# An antibody Fv against a Eubacteriales helix-turn-helix protein

The site on this helix-turn-helix protein from Eubacteriales posed a problem of mixed chemistry. Its largely helical surface placed leucine, isoleucine, phenylalanine and tyrosine among serine, asparagine, glutamine and arginine. A binder had to cover the nonpolar groups while leaving their polar neighbours either solvated or supplied with hydrogen-bond partners.

Target sequence, possibly one domain of a larger protein: MSENTNRVLLRMQELLAERDWSIYKLAKESDIPYSSVNNIFIRNTCPTIVSLEKICKGFDVTLSEFFSYDTPIKQRTDLSTKERKIIHKYRELPRNDKKILEAYLDGLLKK

Starting Fv: VH: QVQLKESGPGILQPSQTLSLTCSFSGFSNELAARFSSWIRQPSGKGLEWLAHIFLYGLKTYNPSLKSRLKISKDTSNNQVFLKITSVDTADTATYYCVQGEGEYWGQGTSVTVSS VL: DIVLTQSPGSLAVSLGQRATISCRASESYNEGYPDEFHWYQQKPGQPPKLLIYRHSNRASGIPDRFSGSGSRTDFTLTINPVEADDVATYYCQQHFRDRLTFGAGTKLEIK

HC and LC denote the binder's heavy and light chains, numbered sequentially along each chain rather than by an antibody scheme. Each step was made on the best design so far, called the parent, and compared with it. All structures, and all gains, losses and ties, were computed rather than measured.

## Step 1: LC D98S

Predicted affinity with LC D98S was severely compromised. In the parent, LC Asp98 in CDR-L3 hydrogen-bonded to target Ser22 and Tyr34 and to the backbone of target Tyr24, while lying against target Ile23 and both tyrosines. With serine, the binder could not be placed reliably. Serine can form hydrogen bonds, but its short, neutral side chain probably could not sustain a network built around a carboxylate. The starting design remained the parent.

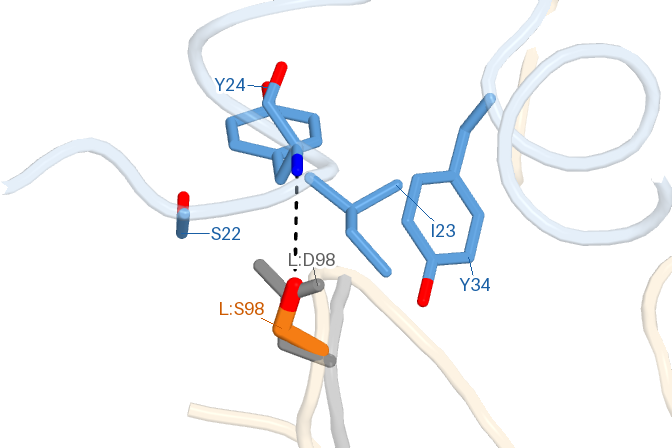
LC D98S, with the old side chain in gray, the new one in orange, and target Ser22, Ile23, Tyr24 and Tyr34 in blue. Throughout, dashed lines are the polar contacts of just the one model drawn; the text counts only contacts that most of the models share.

## Step 2: LC D98W

With LC D98W, the binder was expected to hold the target far less avidly. No dependable binding arrangement emerged. Tryptophan offered ample surface for the neighbouring target tyrosines, but it lacks aspartate's hydrogen-bond acceptors, and its bulk may also have crowded the site. The change was dropped.

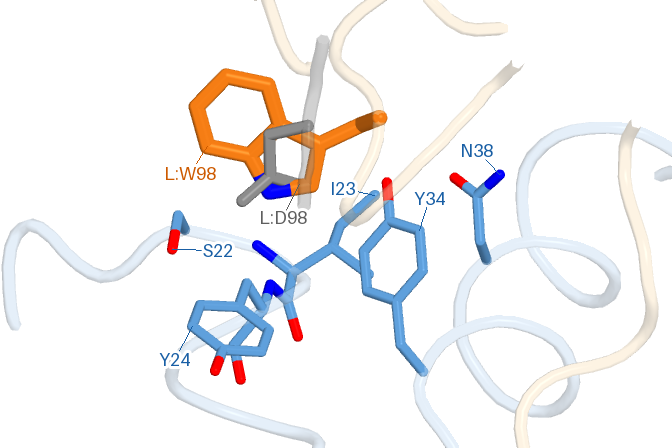
LC D98W laid onto the parent's pose, with target Ser22, Ile23, Tyr24, Tyr34 and Asn38.

## Step 3: HC Y56E

The HC Y56E variant came down to this: it was predicted to bind worse. HC Tyr56 in CDR-H2 had covered target Thr5, Asn6, Leu9 and Leu10, hydrogen-bonding to the backbone of target Asn6 and, through its own backbone, to target Gln13. Glutamate rested only against target Leu9 and Gln13, without those bonds. A flexible, charged side chain was probably a poor substitute for a ring over these leucines, and tyrosine stayed.

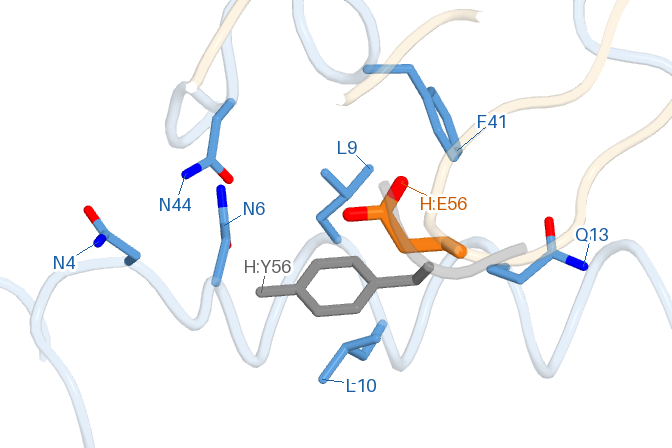
HC Y56E beside target Asn6, Leu9, Leu10 and Gln13.

## Step 4: HC G57N

Computed affinity for HC G57N was essentially unaltered. HC Gly57 in CDR-H2 had only grazed target Gln13, and asparagine did the same. Hydrogen bonds appeared elsewhere, from LC Glu36 to target Asn39 and from LC His95 to target Asn38, but brought no clear benefit. The change was not carried forward.

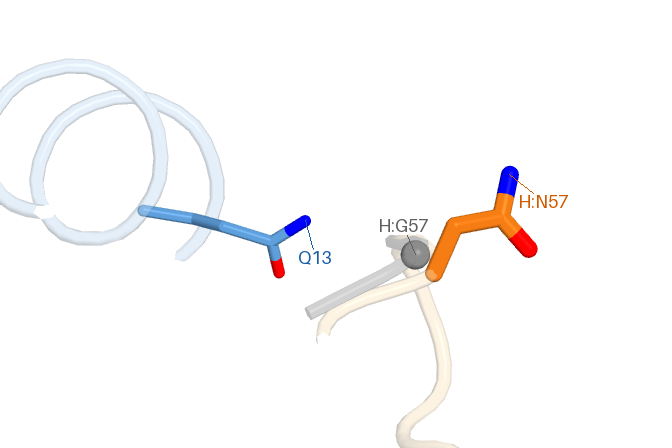
HC G57N beside target Gln13.

## Step 5: LC D98V

With LC D98V, the modelled grip on the target was far weaker. The parent's hydrogen-bonded arrangement around target Ser22, Tyr24 and Tyr34 gave way to an uncertain placement. Valine is near aspartate in size but branched and nonpolar. Taken with serine and tryptophan, it suggested that this position needed suitable polar groups as well as a suitable volume. Aspartate was retained.

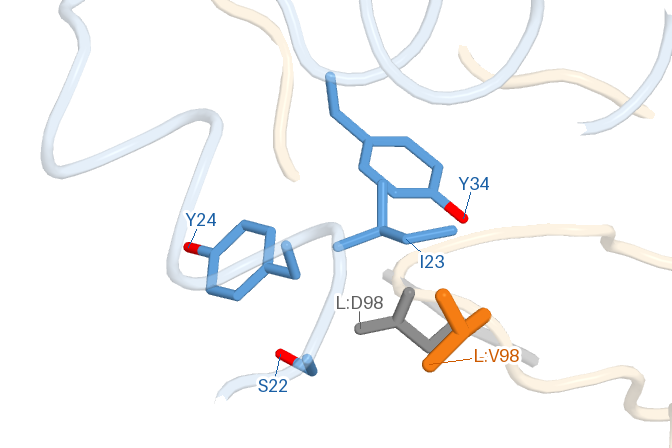
LC D98V among target Ser22, Ile23, Tyr24 and Tyr34.

## Step 6: HC E101H

The verdict on HC E101H was much worse predicted binding. HC Glu101 in CDR-H3 had leaned on target Ile42, and the histidine variant yielded no trustworthy complex. That contact alone hardly explained so large a loss. Target Arg43 lay next door, close to the like charge of LC Arg54, so the glutamate may have been offsetting a local excess of positive charge. The parent stood.

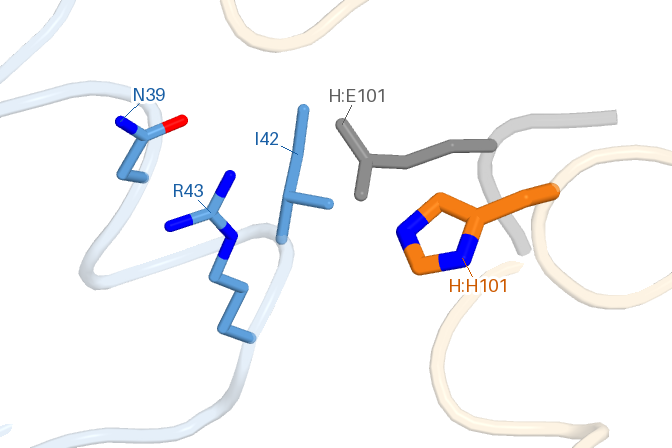
HC E101H near target Asn39, Ile42 and Arg43.

## Step 7: HC Y56T

For HC Y56T, predicted affinity fell sharply. Where tyrosine had spanned the target's N-terminal stretch from Thr5 to Leu10, threonine left the binding mode unresolved. It kept a hydroxyl but had neither the ring nor the reach. As with glutamate, losing the ring probably mattered, although the contacts did not show why threonine fared worse. The change was discarded.

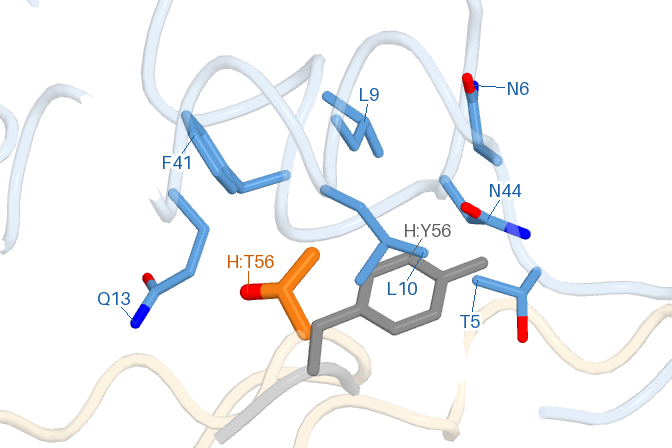
HC Y56T with target Thr5, Asn6, Leu9, Leu10 and Gln13.

## Step 8: HC F54L/LC F96L

With HC F54L/LC F96L, the binder was predicted to bind less avidly. HC Phe54 in CDR-H2 had sat on the hydrophobic cluster of target Ile23, Phe41 and Ile42, of which leucine reached only Phe41. LC Phe96 in CDR-L3 had lain against target Tyr34, which leucine merely brushed. Both positions stayed nonpolar but lost contact, so the cost could not be assigned to either alone. Both phenylalanines were kept.

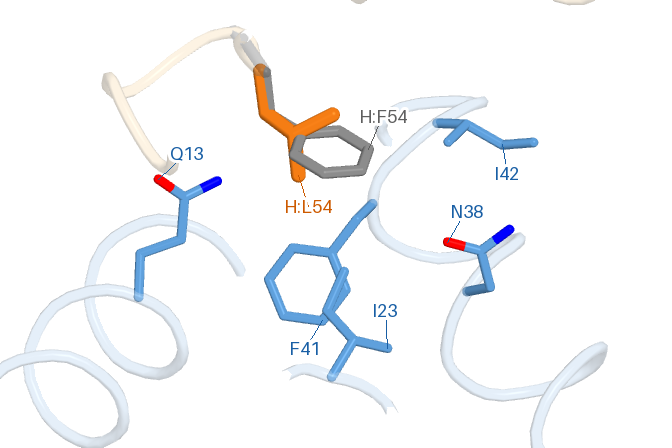
HC F54L with target Ile23, Phe41 and Ile42.

## Step 9: LC R97K

The upshot for LC R97K was better predicted binding. LC Arg97 in CDR-L3 had both rested on target Tyr24 and hydrogen-bonded to it. Lysine kept the packing and the positive charge but lost the bond, so the contacts did not explain the gain. Its slimmer end group may simply have been easier to accommodate beside the ring. This variant became the parent.

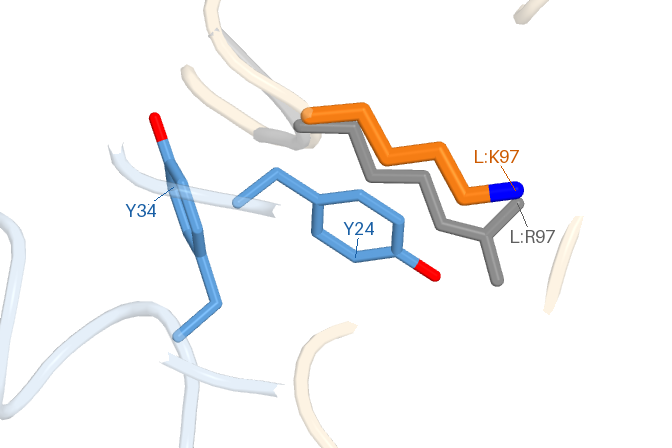
LC R97K beside target Tyr24 and Tyr34.

## Step 10: LC Y29D

Modelled affinity for LC Y29D improved. LC Tyr29 in CDR-L1 had made no consistent contact with the target. Aspartate settled against target Pro33 and Tyr34 and hydrogen-bonded to the backbone of the latter, while LC Phe96 gained contact with target Tyr24. Target Tyr34 lay at the start of a helix, where exposed backbone NH groups commonly welcome a short carboxylate, which was a plausible reason for the gain. The change joined LC R97K in the parent.

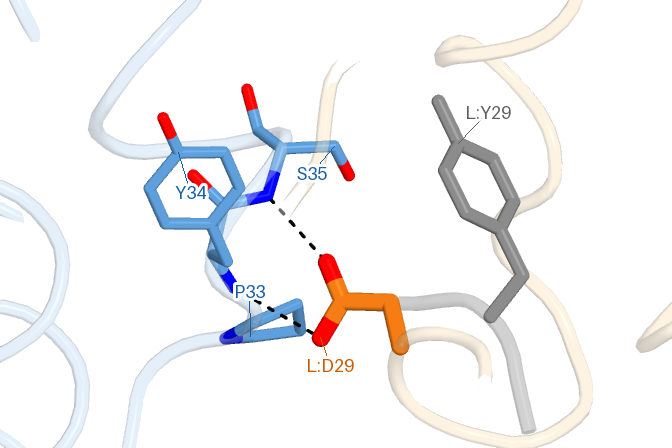
LC Y29D, with the old binder laid onto the new pose, near target Pro33, Tyr34 and Ser35.

## Step 11: HC G57R

With HC G57R, the binder was expected to bind much as before. Glycine's glancing contact with target Gln13 disappeared, and arginine found no lasting partner. As asparagine had also made little difference, side chains here probably pointed away from the interface. The parent kept glycine.

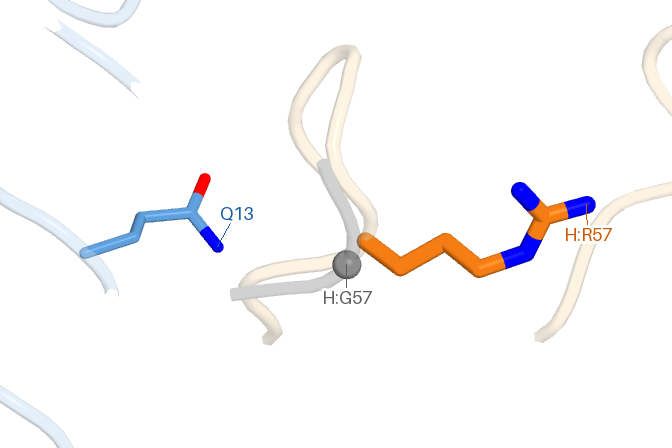
HC G57R near target Gln13.

## Step 12: LC K97W

The LC K97W variant came out with far worse predicted binding. Lysine had lain along target Tyr24, whereas tryptophan gave no credible docking arrangement. An aromatic partner for a tyrosine was chemically plausible, but the order of lysine, then arginine, then tryptophan suggested a preference for a slender, flexible cation. Size and charge could not be separated as causes. Lysine stayed.

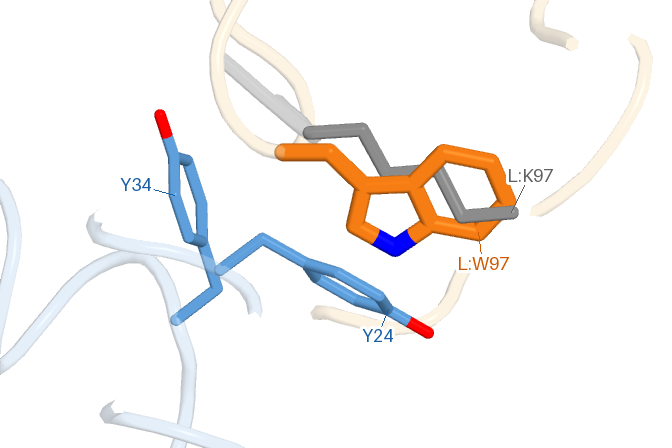
LC K97W beside target Tyr24 and Tyr34.

## Step 13: HC T60Y/LC E36N

Computed affinity rose with HC T60Y/LC E36N. HC Thr60 in CDR-H2 had not engaged the target steadily, but the longer tyrosine reached target Ser22 and Ile23 and hydrogen-bonded to the latter's backbone. In CDR-L1, LC Glu36 had rested on target Ser35, and asparagine only skimmed target Tyr34, Ser35, Asn38 and Asn39.

The tyrosine added contact, while the asparagine removed a negative charge from a loop that had recently acquired another. Either could have helped, and neither was tested alone. Both were carried into the parent.

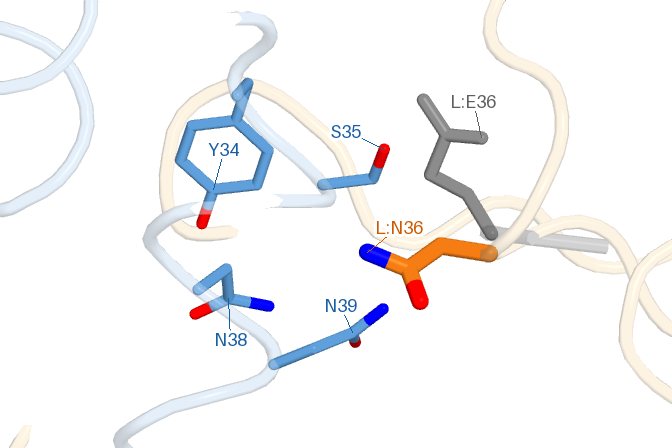
LC E36N with target Tyr34, Ser35, Asn38 and Asn39.

## Step 14: HC Y56R/LC D98N

With HC Y56R/LC D98N, the binder was predicted to bind far less avidly. In the parent, HC Tyr56 still covered target Asn6, Leu9 and Leu10, and LC Asp98 still bonded to target Ser22, Tyr24 and Tyr34. The variant could not be positioned with confidence. Arginine put a charge at a position that had faced leucines, while asparagine kept aspartate's shape but lost its charge and traded an acceptor for a donor. Both positions had already proved sensitive, so either change might have been responsible. Neither was kept.

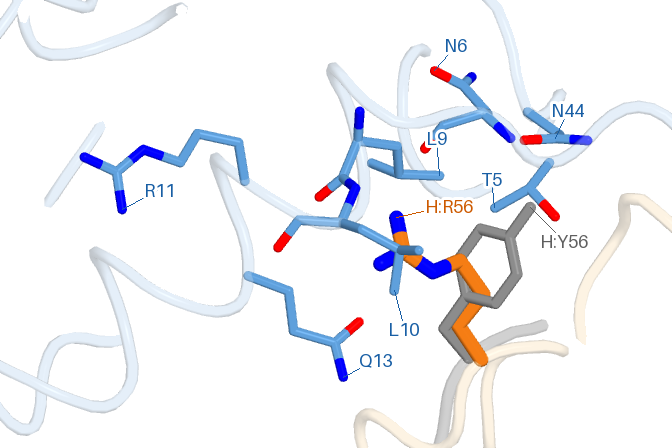
HC Y56R laid onto the parent's pose, with target Asn6, Leu9, Leu10, Arg11 and Gln13.

## Step 15: HC F54W

The result for HC F54W was weaker modelled binding. Tryptophan kept phenylalanine's contacts with target Ile23, Phe41 and Ile42 and added target Asn38, but the surrounding contacts shifted. HC Tyr56 gained packing against target Gln13, and HC Leu58 gained a backbone hydrogen bond to that residue and contact with target Leu16. Against this, HC Leu58 left target Phe41, and LC His95 lost both its bond to target Asn38 and its contact with target Ile42. The larger ring seemed to fit at its neighbours' expense, and phenylalanine remained.

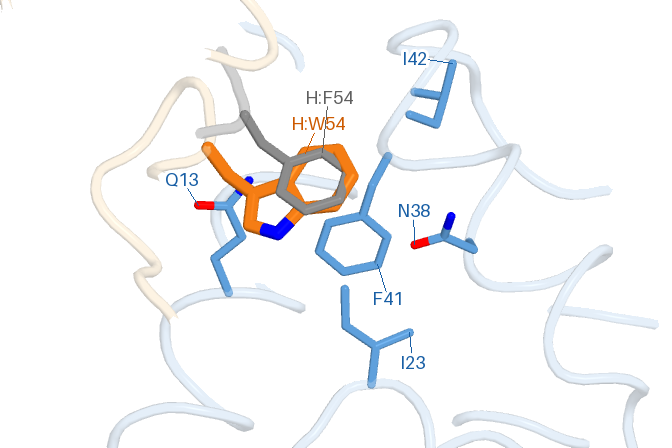
HC F54W among target Gln13, Ile23, Asn38, Phe41 and Ile42.

## Step 16: LC Y33D

Predicted affinity for LC Y33D was about level with the parent's. LC Tyr33 in CDR-L1 had rested on target Pro33, and aspartate instead hydrogen-bonded to target Ser35. Meanwhile, LC Asp29 lost its packing against target Tyr34 and its bond to the backbone of target Ser35. The aspartates may have competed for the same helix end, cancelling any gain. The change was not adopted.

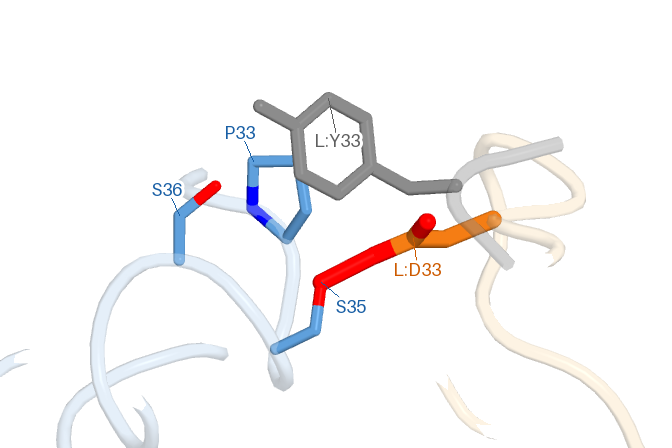
LC Y33D near target Pro33, Ser35 and Ser36.

## Step 17: HC R34L/F54Y

With HC R34L/F54Y, the binder was expected to hold the target about as well as before. HC Arg34 in CDR-H1 had bonded to the backbone of target Arg43 and lain against target Asn44, whereas leucine made only marginal contact with target Ile42 and Asn44. HC Tyr54 preserved phenylalanine's hydrophobic contacts and added a hydrogen bond to target Asn38.

Elsewhere, LC Asn30 met target Pro33, and LC His95 left target Ile42 while gaining packing and a hydrogen bond with target Tyr34. LC Asp98 lost its packing against that tyrosine. Gains and losses may have balanced, or both changes may have been neutral. The parent was retained.

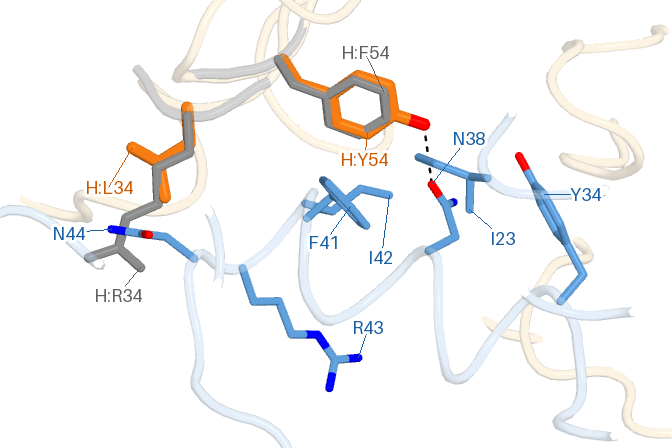
HC R34L/F54Y with target Ile23, Asn38, Phe41, Ile42, Arg43 and Asn44.

## The resulting design: HC T60Y and LC Y29D/E36N/R97K

The best design overall was the parent established at step 13. Its predicted binding was far better than that of the starting Fv, and its interface was modelled with confidence.

Final Fv: VH: QVQLKESGPGILQPSQTLSLTCSFSGFSNELAARFSSWIRQPSGKGLEWLAHIFLYGLKYYNPSLKSRLKISKDTSNNQVFLKITSVDTADTATYYCVQGEGEYWGQGTSVTVSS VL: DIVLTQSPGSLAVSLGQRATISCRASESDNEGYPDNFHWYQQKPGQPPKLLIYRHSNRASGIPDRFSGSGSRTDFTLTINPVEADDVATYYCQQHFKDRLTFGAGTKLEIK

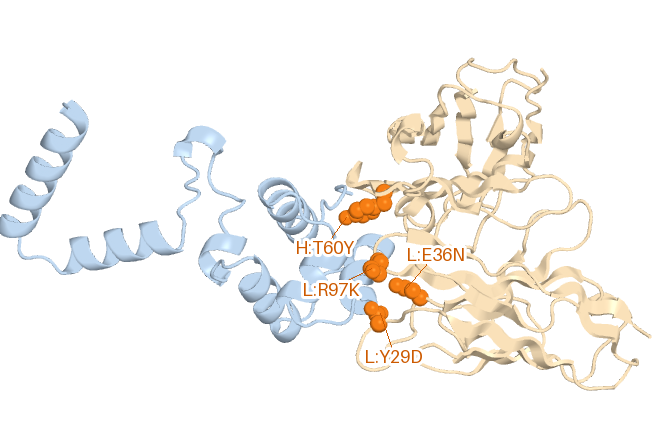
The whole final complex, with the target in pale blue, the binder in pale orange, and the side chains of HC T60Y and LC Y29D/E36N/R97K as orange spheres.

## What this target wanted from a binder

The predictions favored carboxylates at specific places. LC Asp98 tied together target Ser22, Tyr24 and Tyr34, and small, branched and bulky replacements all fared far worse. LC Asp29 engaged the helix start at target Tyr34 and Ser35. HC Glu101 formed a salt bridge with target Arg43 in the final model and did not tolerate histidine. Acid was not useful everywhere, since it brought no gain at LC position 33 and was unfavorable at HC position 56.

Over the nonpolar surface, the predictions favored single aromatic rings: HC Tyr56 on target Leu9 and Leu10, and HC Phe54 on target Ile23, Phe41 and Ile42. Tyrosine at HC position 54 was tolerated alongside HC R34L. HC Tyr60 extended the coverage to target Ser22, though its benefit was seen only together with LC Asn36. Beside target Tyr24, lysine was the best residue tried at LC position 97.

The changes to avoid, by these predictions, were removing the carboxylates at LC position 98 or HC position 101, removing the ring at HC position 56, reducing HC Phe54 and LC Phe96 together to leucine, and placing tryptophan at HC position 54 or LC positions 97 or 98. HC position 57 accepted both replacements tried but offered no predicted gain.